Designing a minibinder for tetratricopeptide repeat protein 12

The target, tetratricopeptide repeat protein 12 from Coccinellidae (possibly one domain of it): MSISLKNLERQNEEFHNFMHKVTEVERIVKKLVSEDQEEQAMGDAEAKKYLGEMNNPEEEILDNENVQLKIKSNRTLINQKAIIEMSSNANTTSQESFMREVEKDAEQRFQEKKIRLEKMGTLKKRAILAFNRNEFEKTLCCYNKALELVKDNHNLFLSRGLTYIKLKLLDKALSDIDRALYLNENSLKGYLLKAKIFYLTEREKEIEEVVREAKERHSKKVDFIDEYIRAFTKDE

The starting binder, 72 residues long: SKLSKEIIIKLLEKLNEASKNPDISIENLKKALEIIFYFVDQYEGAEELKKEFYKIANERLKKVIKEVLKER

The two are predicted to dock like this:
């Protein structure tokens, strides 16, 4: 009769992800059925993009350094006021041409990064779809492709690690979780998955160590951590 | 995990009401259904939900649903 805390945690995370995604879907649908012809056209374009990503198993990518690279692109744009002033100083054709080329290079790098991030996003969407259908080998293939494009994304390692757990490939799962924790040593999900792997491989002392590390880094979530661990250890 | 049917049914009901407006094109209704069905296919219970919605959809939308399911 006891409800597993891992089921409750999974339901909460899945509900948050569900609400985020359904809001995107609702926005597109509202535009498609709007009486405003301009909104219908925007909705049509967004729908074609959404459906095209779903019907094409091609790569879509997000890079885990997305924020850092975006900041570098914005540094190039910081001088935009100076560029405008140079353009208004007539008769500086070669200087104007040079500044436009610099702006084009920065914009091109940003667009190439954006395309790579979009490819990873599509692969993640396909992986989530396959995971929810219990097609874990297809899920693994999608995450492998995503990691070829974004090599140091701790969330992708967490997701592939969870996929390896579902495939009962626990040594590979642990390797991925360790990589995720190396990239972000404060990942509570990483510690909880590591504890689950140690439980499934009957490494009880190591569960206690990982739980201690999780509690040290997340002292305000000790009750949650204990409930999570209790949930899967009680399923014996 | 269980699909949140209440939220999806509300979205489908909005589509059903919109389908009563003849100024909304059949093509846009089809695209809207394709997006919603692709989304729910990520979750268990999608086929049951599609069957439940088909029962309450108006006749215009039922024809579009048949086209979307047939073309898959």
């Amino acid at each position: 009769m006891s409800i597993s805390l891992k089921n409750l945690e999974r339901q909460n995370e899945e509900f948050h992800n569900f609400m985020h995604k359904v809001t995107e879907v609702e926005r597109i649908v509202k535009k498609l059925v709007s009486e405003d012809q301009e909104e219908q056209a925007m909705g049509d374009a967004e729908a074609k993009k959404y459906l095209g990503e779903m019907n094409n198993p091609e790569e879509e990518i997000l890079d885990n350094e997305n924020v850092q690279l975006k900041i570098k692109s914005n540094r190039t744009l910081i001088n935009q006021k100076a560029i405008i002033e140079m353009s208004s100083n007539a008769n500086t054709t070669s200087q104007e041409s040079f500044m436009r080329e610099v702006e084009k290079d920065a914009e091109q790098r940003f667009q190439e990064k954006k395309i790579r991030l979009e490819k990873m996003g599509t692969l993640k969407k396909r992986a989530i779809l396959a995971f929810n259908r219990n097609e874990f080998e297809k899920t693994l293939c999608c995450y492998n492709k995503a990691l070829e494009l974004v090599k140091d994304n701790h969330n992708l390692f967490l997701s592939r690690g969870l996929t390896y757990i579902k495939l009962k490939l626990l040594d590979k799962a642990l390797s991925d979780i360790d990589r995720a924790l190396y990239l972000n040593e404060n990942s509570l999900k990483g510690y909880l998955l590591k504890a689950k792997i140690f439980y499934l491989t009957e490494r009880e002392k190591e569960i206690e160590e990982v739980v201690r590390e999780a509690k040290e880094r997340h002292s305000k979530k000790v009750d949650f951590i204990d409930e999570y661990i209790r949930a899967f250890t009680k399923d014996e | 995990s269980k699909l949140s049917k209440e939220i999806i049914i509300k979205l489908l009901e909005k589509l059903n009401e919109a389908s009563k407006n003849p100024d909304i094109s059949i093509e846009n209704l089809k695209k809207a259904l394709e997006i919603i069905f692709y989304f729910v296919d990520q979750y268990e219970g999608a086929e049951e939900l599609k069957k439940e919605f088909y029962k309450i959809a108006n006749e215009r939308l039922k024809k579009v649903i048949k086209e979307v399911l047939k073309e898959r």

The site is a helical stretch near the target's N-terminus, where target F18, V22, V25, V29, V33, Y50 and L51 form a hydrophobic surface. Binder helices 1 and 2 cover it, with salt bridges to target E26 and D44 at its edges. All structures and binding outcomes here are computed predictions, and none comes from an experiment.

Each candidate is made from, and compared with, the best design so far, called the template. Mutations are always in the binder, and target residues are labelled as such.

1. The first candidate carries I35->V and F39->L in helix 2. I35 rests on target V25, I28, A47, Y50 and L51, and F39 on target F18, K21, V22 and V25. The pair is predicted to strengthen binding and enters the template. V35 keeps the same partners, L39 gives up target F18, and Q42 gains a hydrogen bond to target K21. Smaller hydrophobic side chains may let the helix settle more comfortably.

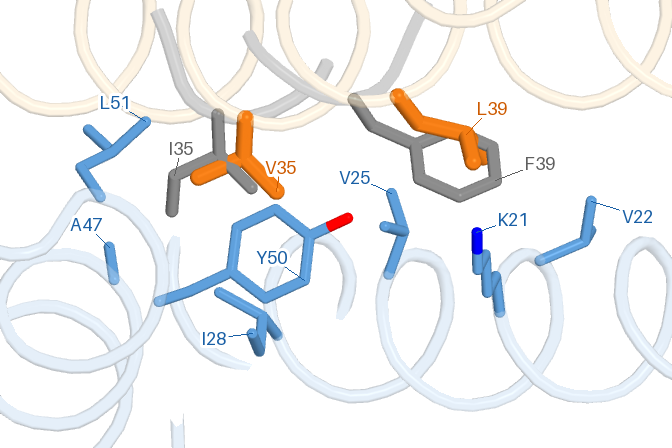
I35->V and F39->L beside target V22, V25 and Y50, with old side chains gray, new ones orange and target residues blue. These views use one predicted model apiece and draw its polar contacts as dashes; the text follows the consensus of the predictions, so the two can differ.

2. Next come S4->M, I7->P and E34->R. Loop residue S4 touches target F18, I7 in helix 1 meets target F15, F18, M19 and V22, and E34 lies against target L51. By the model, this candidate is more likely to bind, and it becomes the template. In a shifted pose, M4 adds target F15, P7 releases it, and R34 only grazes target L51. Methionine plausibly covers the aromatic patch better than serine, although its effect is not isolated.

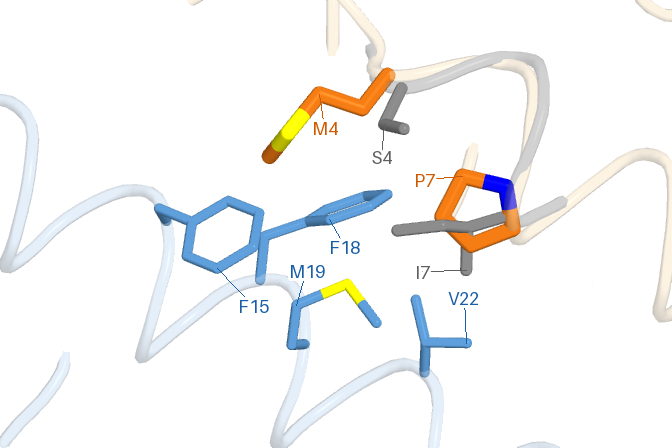
I7->P and S4->M with target F15, F18, M19 and V22.

3. F37->L in helix 2 and K66->L in helix 4 alter residues with no steady target contact. Together they are predicted to weaken binding. Neither leucine finds a partner, but the pose shifts, moving L3 from target F18 to F15 and L11 from target V29 to V22. The contacts offer no clear explanation.

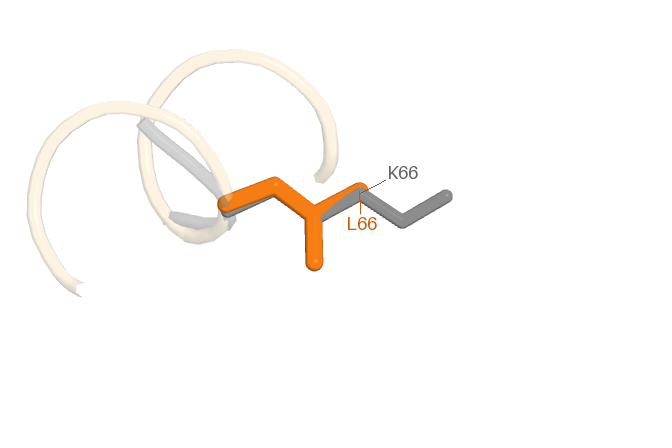
K66->L, with no target residue close enough to draw.

4. This candidate combines A18->R, L29->F, V35->L and L39->Q. A18 touches target V33, which L29 brushes, while V35 and L39 cover the patch around target V25. The model makes it less likely to bind. The binder sits differently, with L35 on target L5, M99 and V102, and Q39 on target A106 and R109. Added bulk and a polar glutamine probably fit the original hydrophobic surface poorly.

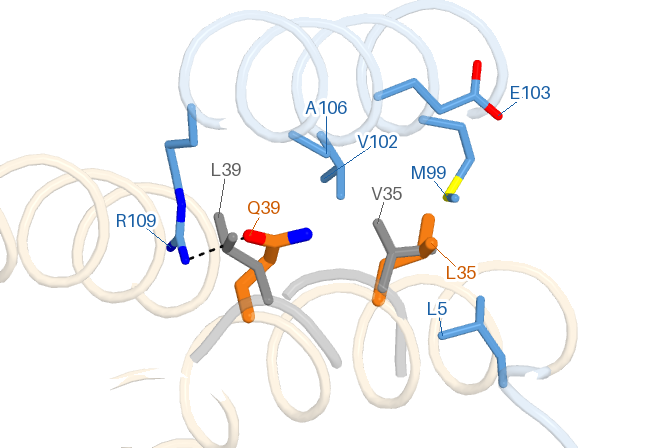
V35->L and L39->Q with target L5, M99, V102, A106 and R109.

5. V35->S and Y43->H change the valine among target V25, A47 and Y50 and the tyrosine on target F18. Weaker binding is predicted. H43 still meets target F18, but S35 retains only target Y50. Serine seems too small and polar for this patch, though histidine may share the blame.

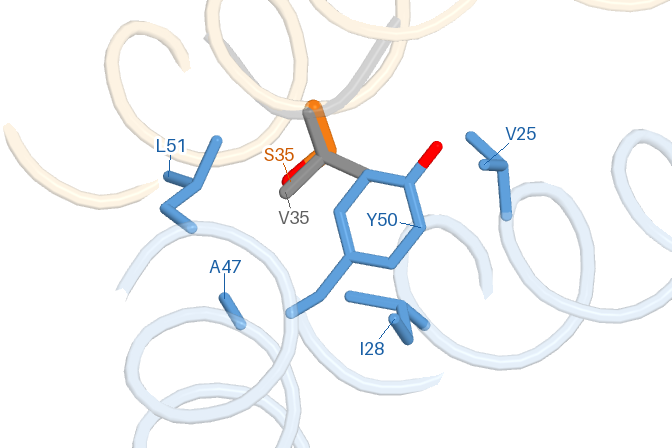
V35->S with target V25, I28, A47, Y50 and L51.

6. R34->K, Y38->F and Q42->R all lie in helix 2. R34 grazes target L51, Y38 contacts target Y50, L51 and M54, and Q42 hydrogen-bonds to target K21. Predicted binding is about unchanged, and the template stays. As the pose shifts, F38 keeps target Y50 and L51, while R42 has no steady partner. Neither the tyrosine hydroxyl nor the glutamine's hydrogen bond appears essential here.

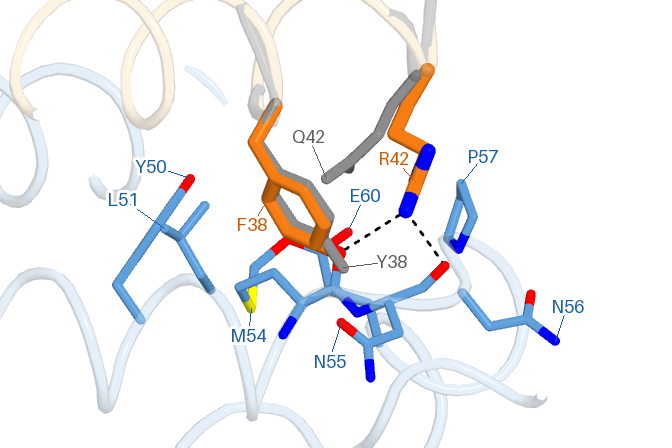
Y38->F and Q42->R with target Y50, L51 and M54.

7. Y54->K in helix 3 joins I65->V, K66->L and K70->M in helix 4. None of the old residues steadily touches the target. The set is predicted to strengthen binding and is carried forward. The pose shifts, and the binder engages a second surface: L66 lies on target F224 and E227, M70 on target K189, L192, L193 and Y228, and K54 forms a salt bridge with target E227. E27 and R34 also gain hydrogen bonds to target N134 and the backbone of target N132, respectively. Burying more hydrophobic surface is the likely benefit. K66->L made no contact in candidate 3, so its value seems to depend on the accompanying mutations.

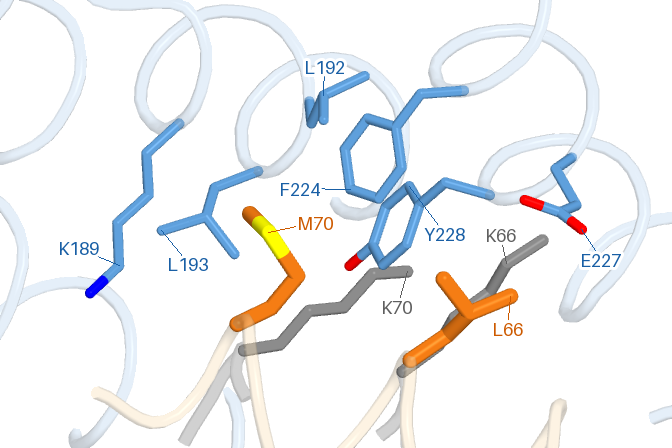
K70->M and K66->L with target K189, L192, L193, F224, E227 and Y228.

8. K10->E, K30->I and F53->L fall in helices 1, 2 and 3. K10 and F53 lack steady target partners, while K30 sits near the like charge of target K166. The candidate is more likely to bind, by the model, and becomes the template. No new side chain holds a target contact, but L66 reaches target Y228 and E67 pairs with target K196, while K54 loses its salt bridge. Relief of charge repulsion is a plausible cause, alongside indirect effects.

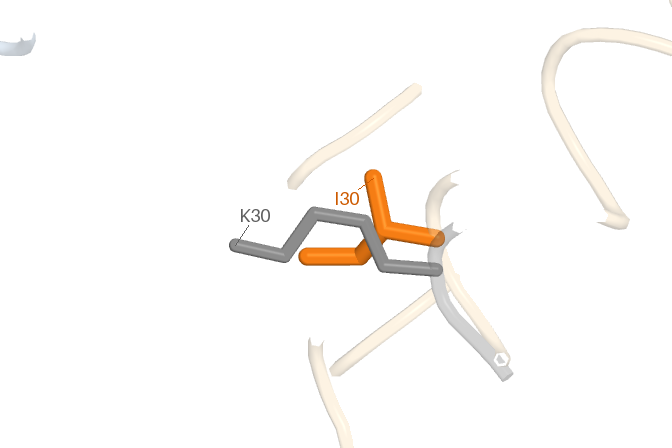
K30->I, with no target residue near enough to show.

9. N28->H, R34->Q and K62->M replace polar interface residues. N28 hydrogen-bonds to target L32 and Q40, R34 does so to target N132 and N134, and K62 pairs with target E227. Binding is predicted to weaken greatly. H28 touches the same partners without hydrogen bonds, Q34 merely brushes target L51, and M62 disengages. The lost polar links probably account for the decline.

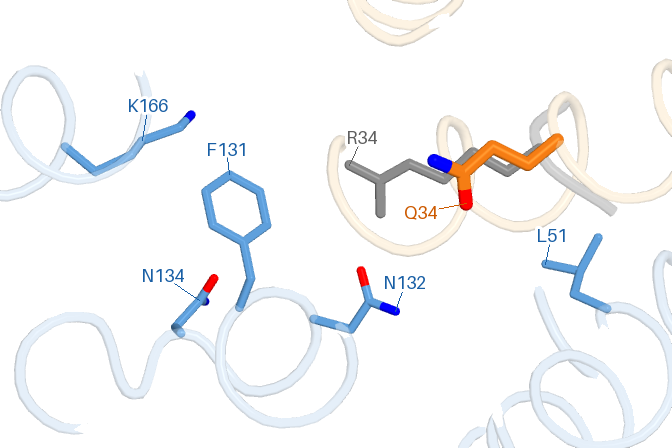
R34->Q with target L51, N132, N134 and K166.

10. The mutations are L3->W, Y43->H and E71->Y. L3 touches target F18, Y43 touches target F18 and K21, and E71 lies on target F131 and L162 while pairing with target K166. By the model, binding becomes far less likely. W3 and H43 stay on target F18, but H43 loses target K21. Y71 preserves the packing without the salt bridge, suggesting that the charge matters, although Y43->H also appeared in candidate 5 and may contribute.

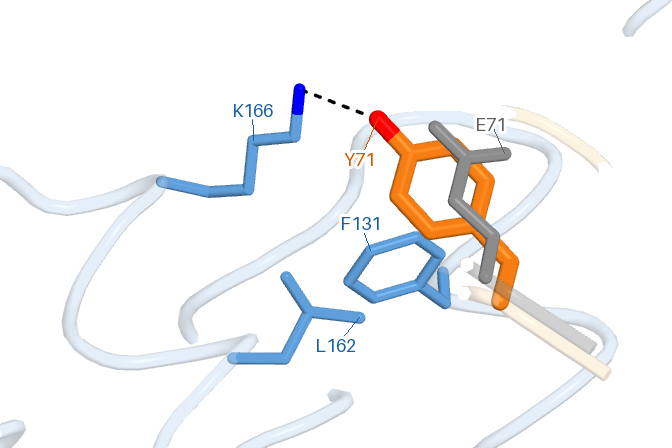
E71->Y with target F131, L162 and K166.

11. P7->L, Y43->V and M70->W span both surfaces. P7 meets target M19 and V22, Y43 meets target F18 and K21, and M70 sits among target K189, L192, L193 and Y228. The prediction is much weaker binding. L7 adds target F15 and F18, but V43 loses target K21, W70 loses target L193, and the hydrogen bonds to target N134 disappear. Rigid tryptophan may fit less well than flexible methionine, and valine may be too short.

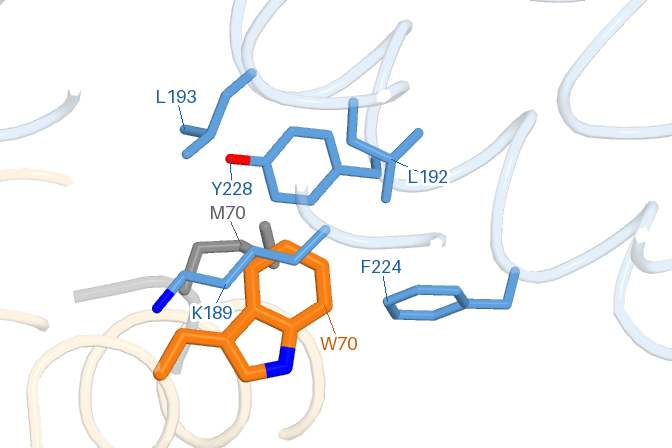
M70->W with target K189, L192, L193 and Y228.

12. K14->R accompanies L66->V, E71->M and R72->I. K14 pairs with target E26, L66 covers target F224, E227 and Y228, E71 pairs with target K166, and R72 makes a backbone hydrogen bond with target K189. This candidate is far less likely to bind, by the model. R14 keeps its salt bridge, but V66 retains only target F224, M71 only target F131, and I72 makes glancing contacts. Helix 4 appears to lose much of its grip.

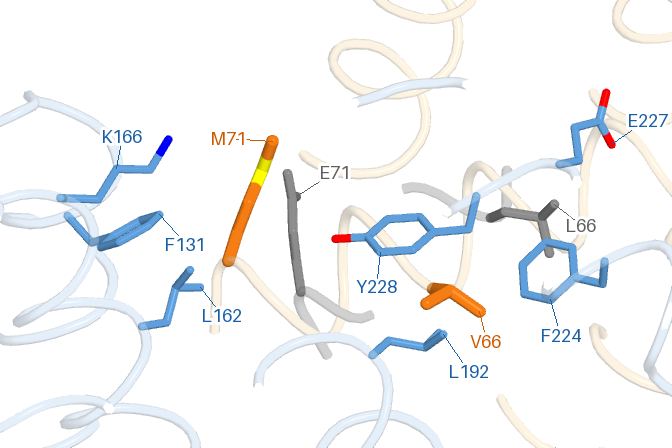
E71->M and L66->V with target F131, K166, F224 and Y228.

13. M4->R, L39->F, L66->K and M70->K all replace hydrophobic residues. M4 lies on target F15 and F18, L39 on target K21, V22 and V25, and L66 and M70 around target Y228. They are predicted to weaken binding sharply. R4 and F39 keep those partners in a shifted pose, but neither lysine holds a contact. Positive charges probably suit the second surface poorly, with its hydrophobic patch and nearby lysines.

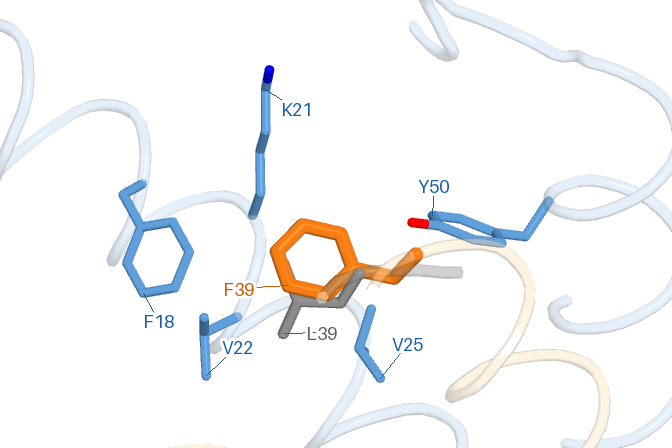
L39->F with target F18, K21, V22 and V25.

14. Here K14->Y, I24->F, Y43->L and E67->L come together. K14 pairs with target E26, loop residue I24 touches target V33 and E35, Y43 touches target F18 and K21, and E67 pairs with target K166 and K196. The model finds binding much less likely. The pose shifts, Y14 lies on target V29, K30 and V33, F24 keeps only target V33, L43 only target F18, and L67 disengages. New packing apparently cannot replace the salt bridges.

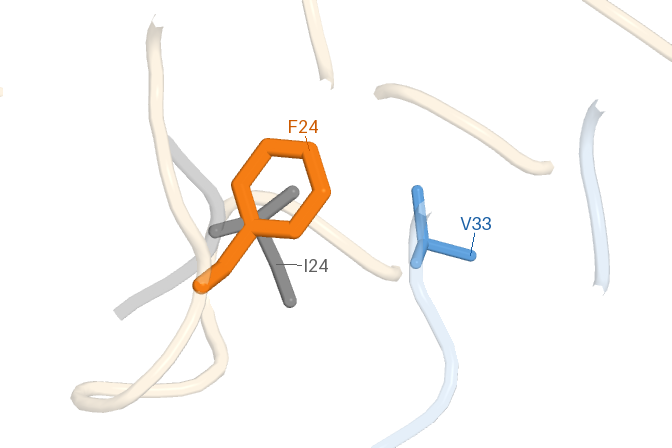
I24->F with target V33.

15. This candidate carries L3->G, K14->V, L29->A and Y38->D. L3 touches target F18, K14 pairs with target E26, L29 skims target V33, and Y38 spans target Y50, L51 and L129. A large loss of binding is predicted. G3 and A29 have no steady contacts, V14 trades the salt bridge for contact with target K30, and D38 misses target L129. Reduced packing, a lost ion pair and a charge against hydrophobic residues could all contribute.

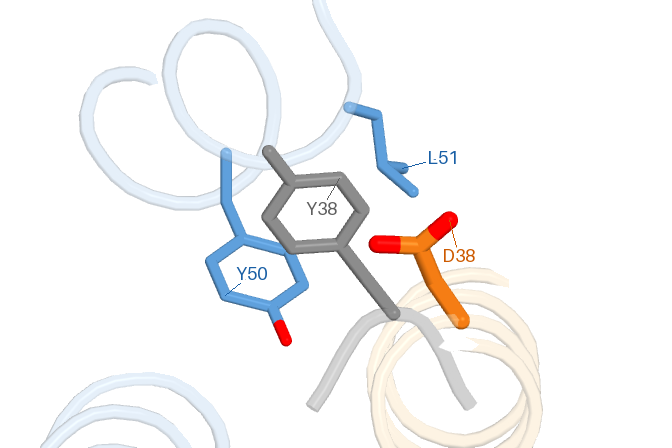
Y38->D with target Y50 and L51.

16. Y38->L is combined with E59->D, K62->R and E67->Q. Y38 spans target Y50, L51 and L129, E59 has no steady partner, K62 pairs with target E227, and E67 with target K166 and K196. The result is far less likely to bind, by the model. R62 preserves its salt bridge, but L38 falls short of target L129, Q67 only brushes target K166, and E71 loses its own bridge there. Losing both the ring's reach and the charge pairing is the likely cost.

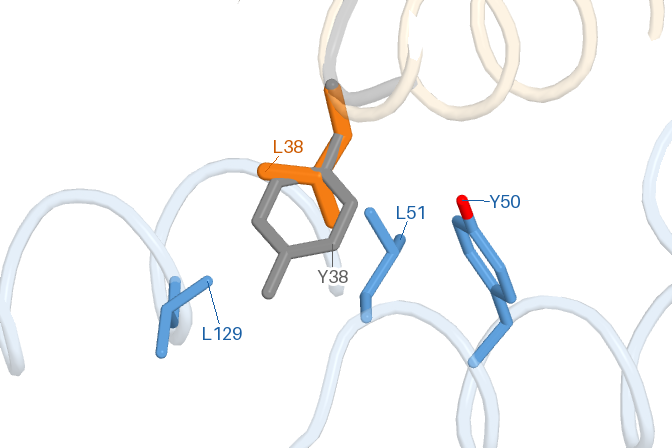
Y38->L with target Y50, L51 and L129.

17. P7->I, L11->F and A18->K enlarge side chains in helix 1. P7 rests on target M19 and V22, L11 on target E26 and V29, and A18 on target V33. The combination is predicted to weaken binding. I7 exchanges target V22 for F15 and F18, F11 adds target V25, and K18 stays on target V33. E27 loses its hydrogen bond to target N134, so the bulk may disturb the fit elsewhere.

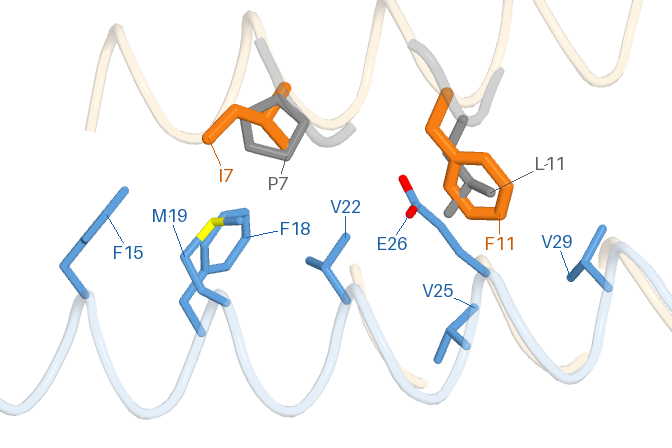
P7->I and L11->F with target F15, F18, V22, V25 and V29.

18. N28->D, R34->Y and L66->K alter separate contact points. N28 hydrogen-bonds to target L32 and Q40, R34 to target N132 and N134, and L66 covers target F224, E227 and Y228. By the model, the candidate is far less likely to bind. It cannot be placed reliably on the target, so its contacts are unknown. Disturbing several anchors at once is a plausible cause.

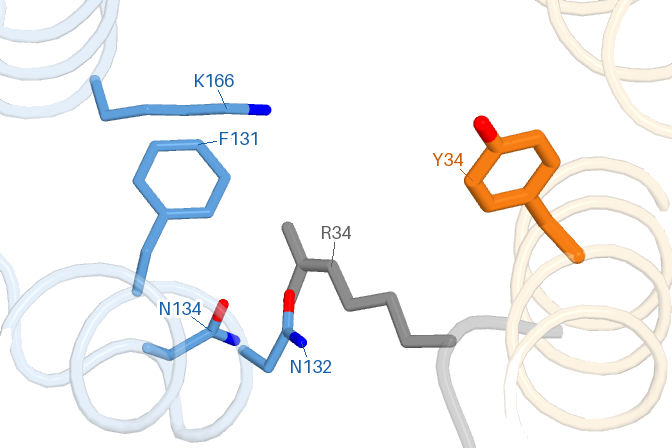
R34->Y, laid onto the template's pose, with target F131, N132, N134 and K166.

The best design is candidate 8, which is far more likely to bind than the starting binder, by the model, and has a confidently predicted interface. It accumulates S4->M, I7->P, K10->E, K30->I, E34->R, I35->V, F39->L, F53->L, Y54->K, I65->V, K66->L and K70->M.

Its sequence: SKLMKEPIIELLEKLNEASKNPDISIENLIKALRVIFYLVDQYEGAEELKKELKKIANERLKKVVLEVLMER

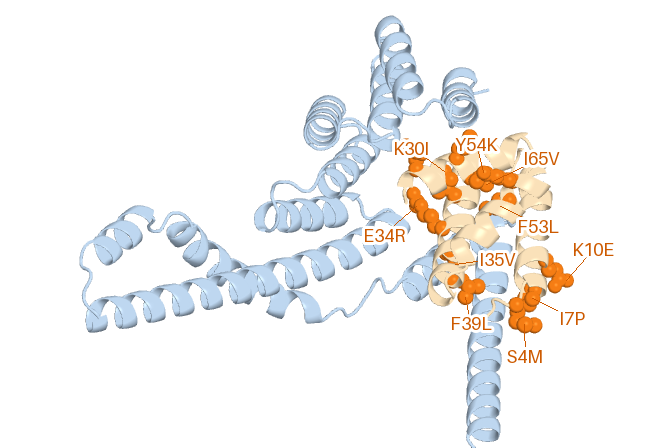
The whole complex, with the target pale blue, the binder pale orange and side chains that differ from the start as orange spheres.

The predictions favor a binder that engages two surfaces of this target, although the role of each position is inferred from grouped mutations. On the first, from target F15 to L51, they favor moderately sized nonpolar side chains such as M4, P7, L11, V35 and L39, flanked by the aromatic rings of Y38 and Y43. On the second, they favor L66 and M70 against target L192, L193, F224 and Y228.

Around these patches, the favored designs match the target's polar groups. K14 and K62 face target E26 and E227, the acidic E67 and E71 face the basic area at target K166 and K196, and N28 and R34 supply hydrogen bonds. The predictions argue against removing these links, placing lysine at binder positions 30, 66 or 70, putting small or polar side chains at 35, 38 or 39, and adding bulk at 7, 11 or 70.